# Reviewing a minibinder against a FadR family regulator

Target, a FadR family transcriptional regulator from Actinomycetes: MSKGAVMNDTPLAEGADRPRLSRTHTQIVEMIGRRIVLGEYPVGSIVPREEDLVAELLVGRGVIREAIRVLASKGLLESRSKRGTQVLPSDQWHMLDPEVLSWRSTAEIDLKLLRDVADLRAMIEPAACAHAAVRAADSEVSLISALAREMKLVEGDAATFIEVDMQFHRALFAAAHNDLLMQIGAAIEVGLRLSREVTVSMGHGSRAEEHLEIANAIAARSAVQAQKAMSRLLIASQSDIESVLGRGWARDAGTPDPA

Starting binder, 92 residues: MPRPDLEALAREFERRLEANEQAHALVAAWAATGGTDDELERDLNLHMYFEIGLFLFRVSPEYGLTDAERKRFQDLLVEAAERFVRRARARQ

Predicted structure:
């Protein structure tokens, strides 16, 4: 299941006379990073002092200092000797860092991020599919085809379908054989997962047939058909989202309950 | 396994909306235009759609909901969102 999880060997006798340090360095980076990207620490503000964070988060001062250093390396923070640690403008944040994107996507809805991901998908995914049709090894074509067929089989199980959908898109980007597209594909996946969780749960179609069309075009080695098939999937996905924009929840919310 | 109390879960969702600063900010911004700004209304509608969908996705598997129960749960969540928007707008 989780790779890279830090096994904390600290005994779990917390709650006695004094708190025990139970959180890993990675968990502290995530907690503070999420506060920054979600605006709990606004751009330009000074984050709490180390001593305050130690007391709040119940970890050693060295853990806090290292977390600050990691977050600075992601462009989120900057330490100044007399001014404390300041949250940097969002245009300096390393937005293709998967952790930064994950933090933006997990606690609150970020409509701008969702729009930015949709735009990026439209710009690059059809071309990535065209490249995959030409460049994929036969084993990669077979994997993409198998994943598309699996999506059809599992489309009634939302969680399983979404994981297979993510695997399909990862296999597609890998088959394009461009290391930069692999990195961009990872960033796209953060927003794609969120969108698919919502659209599948709200009863929109699985889009398994559209994925099969992409796989078939790649198997046929047709760059043009692969590009077109991906464009059709993106249009269908956008149509699912747009179908709810006219719901008028705000207008319907004006009806009072009877007294 | 006990069957879920879908109405209690929808009340929990509504409590989460009441604590959600982003949701309040969207309602306030939209209401400040007299409810006439189409782009703000679309943002509010999209935000609520995502809030409902994510709650459905994360909660429904825990209880093994049937299709009928999922549809009823969705309806309850929509009603909760509508109540939230009405109350938040009235505070403006």
């Amino acid at each position: 299941m989780s790779k890279g999880a830090v096994m904390n060997d600290t005994p779990l006798a917390e709650g006695a006379d004094r708190p025990r340090l139970s959180r890993t360095h990675t968990q502290i980076v995530e907690m503070i990073g999420r506060r920054i990207v979600l605006g709990e620490y606004p751009v330009g503000s000074i984050v709490p002092r180390e001593e305050d964070l130690v007391a709040e988060l119940l970890v050693g001062r060295g853990v806090i200092r290292e977390a600050i250093r990691v977050l600075a390396s992601k462009g989120l923070l900057e330490s100044r000797s007399k001014r404390g640690t300041q949250v940097l403008p969002s245009d300096q944040w390393h937005m293709l860092d998967p952790e930064v994107l994950s933090w933006r996507s997990t606690a609150e809805i970020d409509l701008k991020l969702l729009r930015d991901v949709a735009d990026l998908r439209a710009m690059i995914e059809p071309a990535a599919c065209a490249h995959a049709a030409v460049r994929a090894a036969d084993s990669e074509v077979s994997l993409i085809s198998a994943l598309a067929r699996e999506m059809k089989l599992v489309e009634g199980d939302a969680a399983t379908f979404i994981e297979v959908d993510m695997q399909f898109h990862r296999a597609l980007f890998a088959a394009a054989h461009n290391d930069l597209l692999m990195q961009i594909g990872a960033a796209i996946e953060v927003g794609l997962r969120l969108s698919r969780e919502v659209t599948v749960s709200m009863g929109h179609g699985s889009r398994a047939e559209e994925h099969l069309e992409i796989a078939n075009a790649i198997a046929a080695r047709s760059a043009v058909q692969a590009q077109k098939a991906m464009s059709r999937l993106l249009i269908a996905s956008q149509s699912d989202i747009e179908s709810v924009l006219g719901r008028g929840w705000a207008r319907d919310a004006g009806t009072p309950d009877p007294a | 396994m006990p069957r879920p109390d879908l109405e209690a879960l929808a009340r929990e969702f509504e409590r989460r909306l009441e604590a959600n600063e982003q949701a309040h900010a969207l309602v306030a911004a939209w209401a400040a235009t007299g409810g006439t700004d189409d782009e703000l209304e679309r943002d509010l509608n999209l935000h609520m759609y995502f809030e409902i969908g994510l709650f459905l996705f994360r909660v429904s598997p825990e209880y093994g909901l049937t299709d009928a129960e999922r549809k009823r749960f969705q309806d309850l969540l929509v009603e909760a969102a509508e109540r939230f928007v009405r109350r938040a707008r009235a505070r403006q």

Residues numbered up to 92 below are the binder's, and all higher numbers are the target's. The binder's third helix lies across a largely nonpolar surface, with Leu46 against Leu111 and Leu245, Phe50 against Ile109, Leu114 and Val198, and Tyr49 against Met202 and Trp249. Charged target residues include Arg115 and Glu197.

All structures and binding changes here are computed predictions, with no measurement to confirm them. The template is the best design so far, initially the starting binder.

## Trial 1

N45Q/H47Y/Y49F/G53A is predicted to bind much more weakly than the template, and yields no reliable pose. Phe49 lacks the hydroxyl that probably lets Tyr49 hydrogen-bond to His204, while Gln45 lengthens a side chain that bonds to the backbone of Leu245 and Trp249. Either could matter, and the template stands.

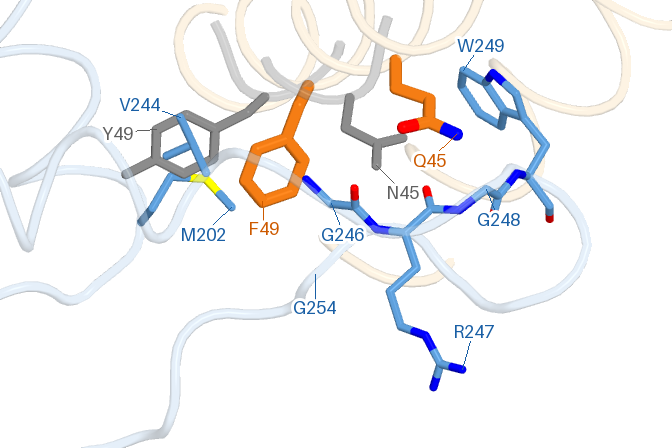
Y49F and N45Q near Met202, Val244 and Trp249, with old side chains gray, new ones orange and target residues blue. Here and below, any dashes link polar atoms that lie close in one sampled model; the text goes by what most predictions agree on, which may be fewer bonds.

## Trial 2

With F50W/L54E/F57Q, the binder is far less likely to bind, by the model. No dependable pose emerges. Leu54 lies against Ile109, Leu194 and Val198 in the template, so glutamate may bury a charge there. The larger ring at 50 and the loss of the ring at 57 are also suspects.

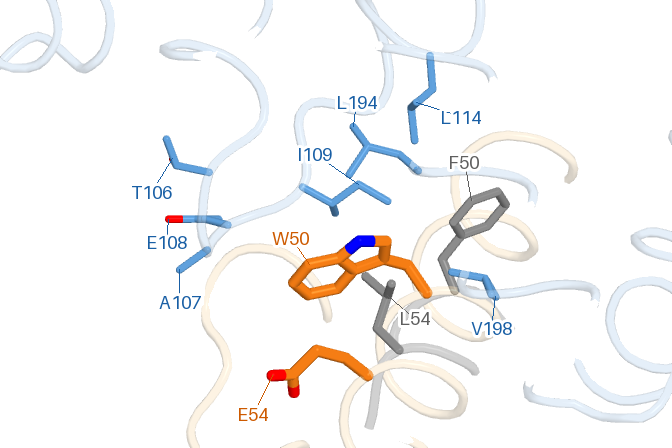
F50W and L54E beside Ile109, Leu114, Leu194 and Val198.

## Trial 3

R42I/L46Y/L54R/L56T is predicted to diminish binding sharply, leaving the placement uncertain. Arg54 brings the opposite charge to the same nonpolar patch, and Tyr46 may be too bulky for the space leucine fills between Leu111 and Leu245. The edits are dropped.

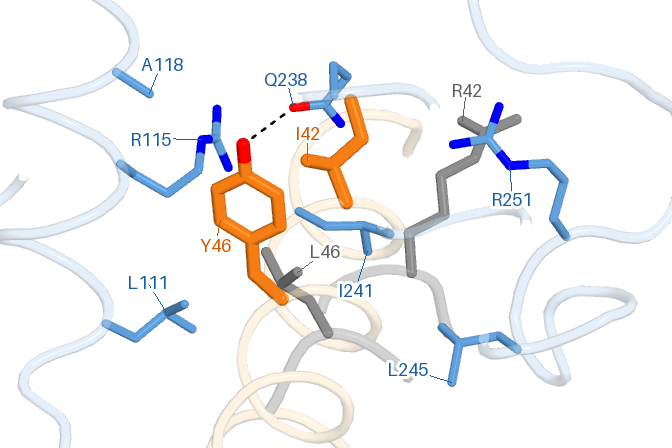
L46Y and R42I near Leu111, Arg115, Ile241 and Leu245.

## Trial 4

L56F/Q74A/R83F is predicted to bind far worse, again without a trustworthy pose. In the template, Leu56 rests on Ser201, Gln74 rests on Met202, and Arg83 has no lasting target contact. Crowding at 56 or lost packing at 74 is plausible, but the contacts cannot settle it.

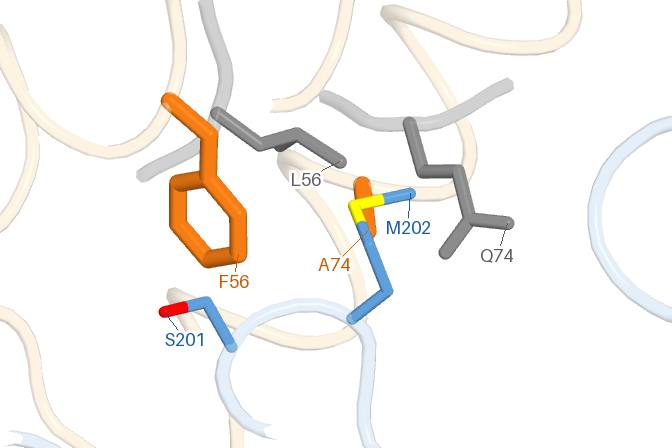
L56F and Q74A beside Ser201 and Met202.

## Trial 5

Binding is predicted to be much weaker for F50I/L54I/E82L, which cannot be placed with confidence. Positions 50 and 54 stay hydrophobic, so that property alone may not suffice: isoleucine branches near the backbone and fills space differently. Leu82 also replaces a glutamate touching Ala253.

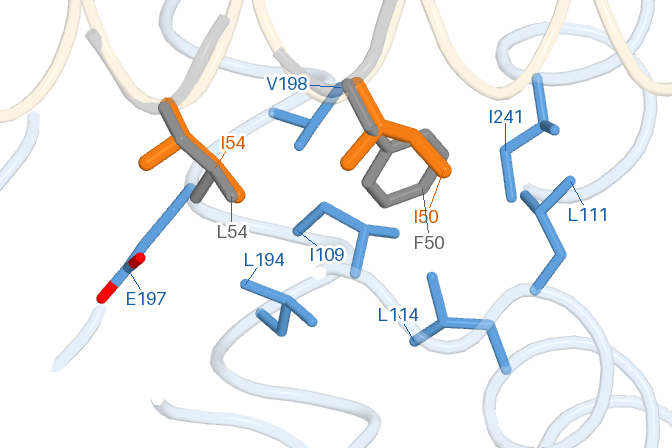
F50I and L54I among Ile109, Leu114, Leu194 and Val198.

## Trial 6

H47Y/I52T/Q74K is predicted to bind more tightly and becomes the template. Tyr47 keeps histidine's contact with Ile109 and also reaches Leu111. Lys74 still lies against Met202 and adds a hydrogen bond to its backbone, while Thr52 keeps Met202 but gives up Trp249. The wider packing and new bond may outweigh that loss. H47Y also appears in trial 1, so a poor combination need not condemn each of its edits.

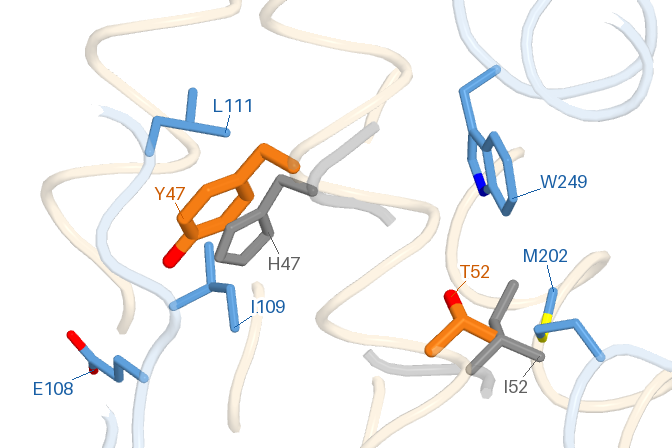
H47Y and I52T with Ile109, Leu111, Met202 and Trp249.

## Trial 7

M48K/E51Q/P61E is predicted to boost binding, and all three edits carry forward. Lys48 lies against Trp249 as methionine does, and Gln51 stays on Ile109 without glutamate's hydrogen bond to its backbone. Glu61 gains contact with Ala159, and removing proline may steady the helix. The pose shifts and several contacts with Ala250 disappear, so the contacts explain the gain only in part.

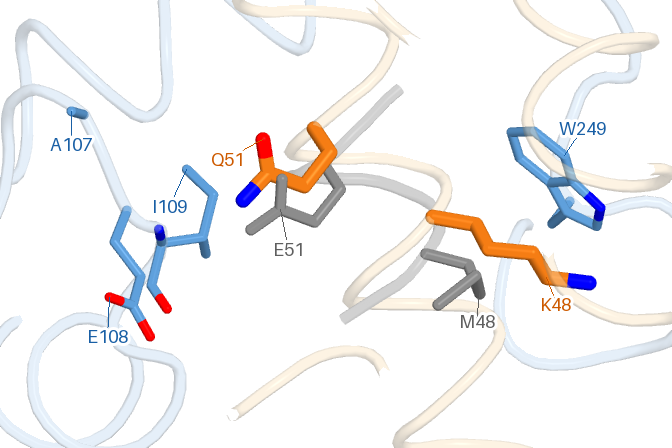
E51Q and M48K near Glu108, Ile109 and Trp249.

## Trial 8

The model makes N20H/N45W/F50V less likely to bind, so the template is kept. Trp45 still covers Leu245 and Trp249 but loses asparagine's hydrogen bond to the Leu245 backbone, and the smaller Val50 no longer reaches Ser195. These losses may outweigh His20's closer contact with Glu108 and a new Arg58–Glu197 salt bridge.

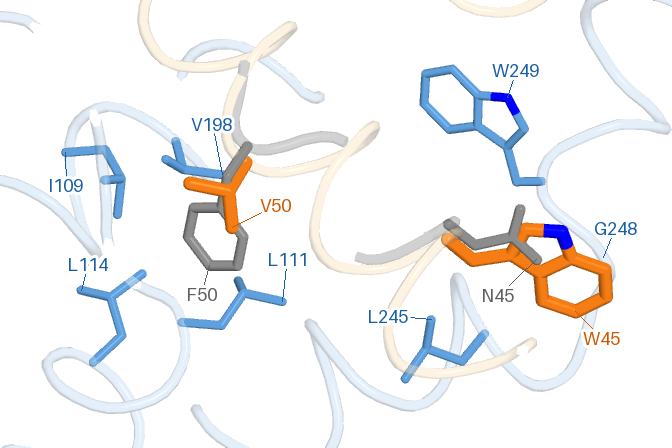
F50V and N45W with Ile109, Leu114, Val198, Leu245 and Trp249.

## Trial 9

N45Q/K48M/Q51A/F57R is predicted to bind worse and is set aside. Arg57 forms a salt bridge with Glu197 but loses phenylalanine's contact with Ile162. Gln45 keeps the bond to the Leu245 backbone without packing against that residue, Met48 only grazes Trp249, and Ala51 hardly reaches Ile109. In this shifted pose, the salt bridge apparently cannot repay the looser packing.

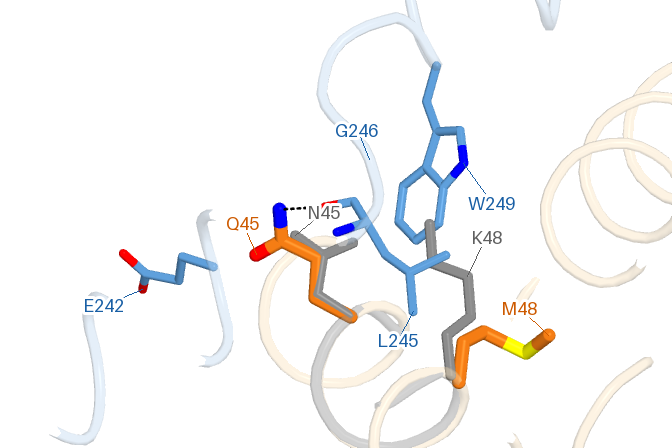
N45Q and K48M near Leu245, Gly246 and Trp249, with the old binder superimposed on the new pose.

## Trial 10

For A19R/L26H/D37S/F50Y, the prediction is tighter binding, making this the template. Tyr50 retains the ring's contacts with Ile109, Leu114 and Val198 and trades Ser195 for Leu111. His26 newly meets Leu111 too, and Leu46 picks up Ile241. Positions 19 and 37 have no stable target contact before or after, so fuller coverage around Leu111 is a likely explanation, though no edit is isolated.

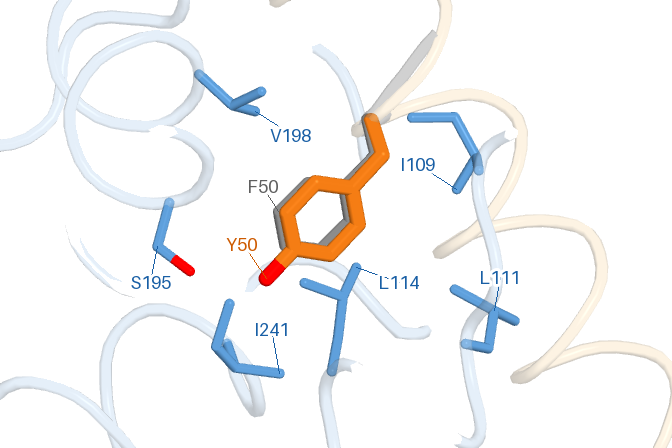
F50Y among Ile109, Leu111, Leu114, Ser195 and Val198.

## Trial 11

R42I/N45E/A81W/E82D is predicted to bind far more weakly and is discarded. Glu45 loses the hydrogen bonds to the Leu245 and Gly246 backbone, perhaps because a carboxylate cannot donate to carbonyls as an amide can. Ile42 largely withdraws from Leu245, the shorter Asp82 loses its bond to Trp249, and Trp81 finds no lasting partner.

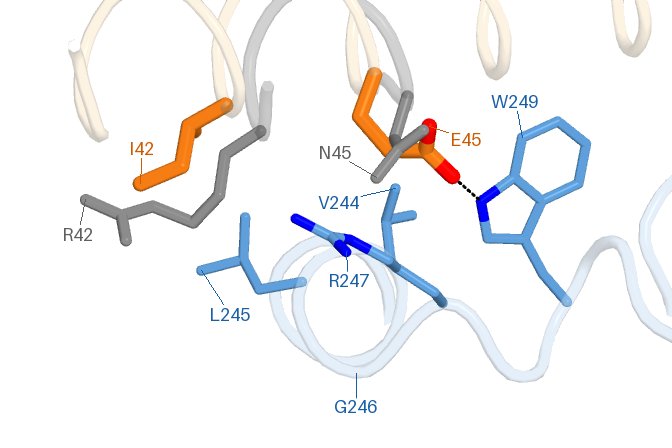
N45E and R42I beside Leu245, Gly246 and Trp249.

## Trial 12

K48I/Y50L/R58Y is predicted to diminish binding greatly, leaving the template unchanged. Leu50 lacks tyrosine's contact with Leu111, and His26 loses that residue as well. Ile48 stays on Trp249, while Tyr58 gains a hydrogen bond to Glu197. Every design with an aliphatic residue at 50 has fared worse, suggesting that this pocket prefers a flat ring.

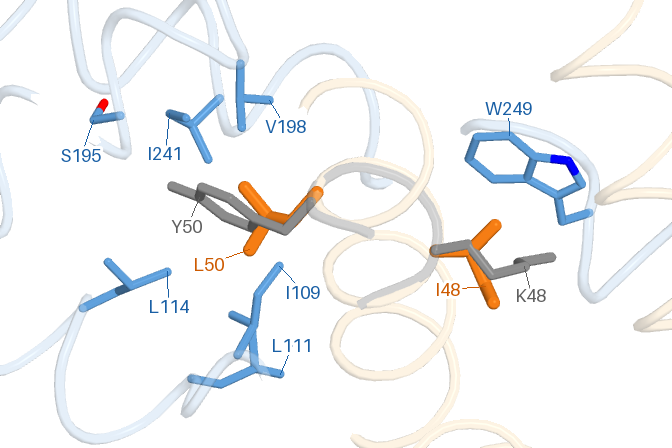
Y50L and K48I with Ile109, Leu111, Leu114, Val198 and Trp249.

## Trial 13

N20Y/T52W/F57L is much less likely to bind, by the model, and has no credible pose. Trp52 may overfill the space threonine occupies by Met202 and Trp249. The edits also replace Asn20, which hydrogen-bonds to Glu108, and the ring that lies on Ile162 and Glu197. None is kept.

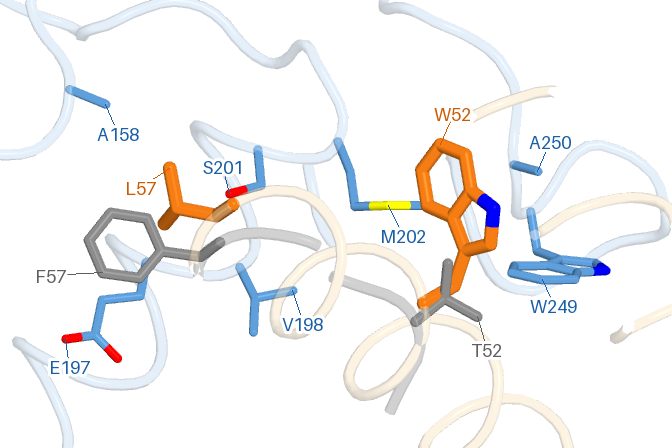
F57L and T52W near Glu197, Met202 and Trp249, with the variant superimposed on the earlier design's pose.

## Trial 14

Far worse binding is predicted for L46A/Y47D/F57Y, with no well-defined pose. Ala46 probably leaves a gap against Leu111, Ile241 and Leu245, and Asp47 puts a charge where a ring covers Ile109. Tyr57 adds only a hydroxyl, but its own effect is unknown.

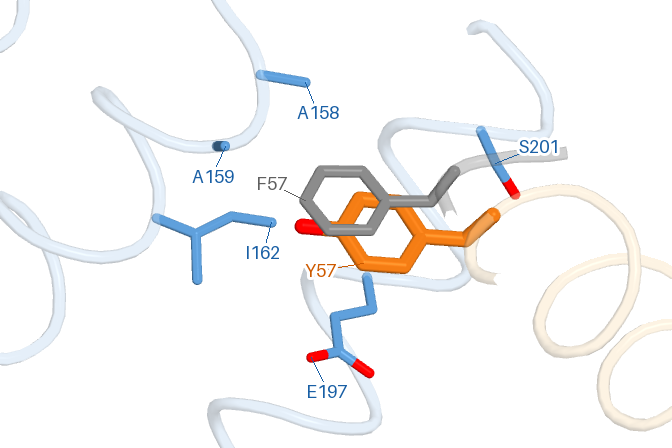
F57Y near Ala159, Ile162 and Glu197.

## What this target wants

The best design comes from trial 10 and combines the edits of trials 6, 7 and 10. It is predicted to bind far better than the starting binder, with a confidently modelled interface.

Final binder: MPRPDLEALAREFERRLERNEQAHAHVAAWAATGGTSDELERDLNLYKYYQTGLFLFRVSEEYGLTDAERKRFKDLLVEAAERFVRRARARQ

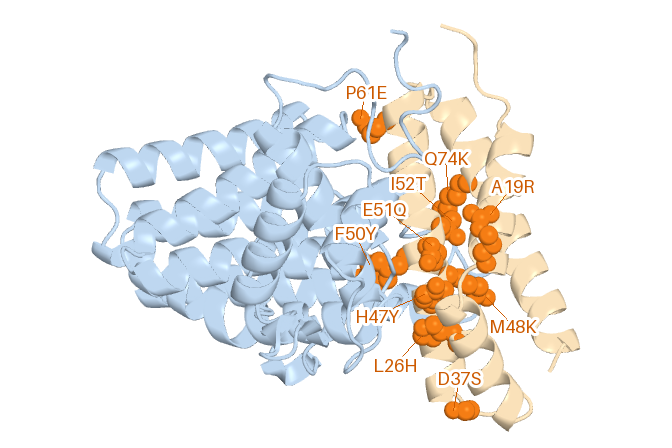
The final complex, with the target pale blue, the binder pale orange and the changed side chains as orange spheres.

Because edits always come in groups, preferences at single positions remain inferences. The predictions favor a closely fitted nonpolar core on the third helix: leucines at 46 and 54, and tyrosines at 47 and 50 that cover Ile109 and Leu114 between them, with Tyr50 and His26 meeting Leu111. Tyr49 spans Val198, Met202 and Val244 and bonds to His204, while Phe57 covers Ile162 and Glu197.

Around that core, they favor polar side chains of suitable reach. Asn45 bonds to the Leu245 and Gly246 backbone, Asp43 pairs with Arg115, and Glu82 bonds to Trp249. Lys74 bonds to the Met202 and Ala250 backbone and pairs with Asp252. Lys48 and the small Thr52 both lie against Trp249.

The predictions disfavor designs with a charge at 54, aspartate at 47, an aliphatic residue or tryptophan at 50, or a bulky ring at 52. Every design that replaces Asn45, Leu46, Leu54 or Phe57 is predicted to bind worse, and new polar contacts with Glu197 do not rescue the designs that gain them.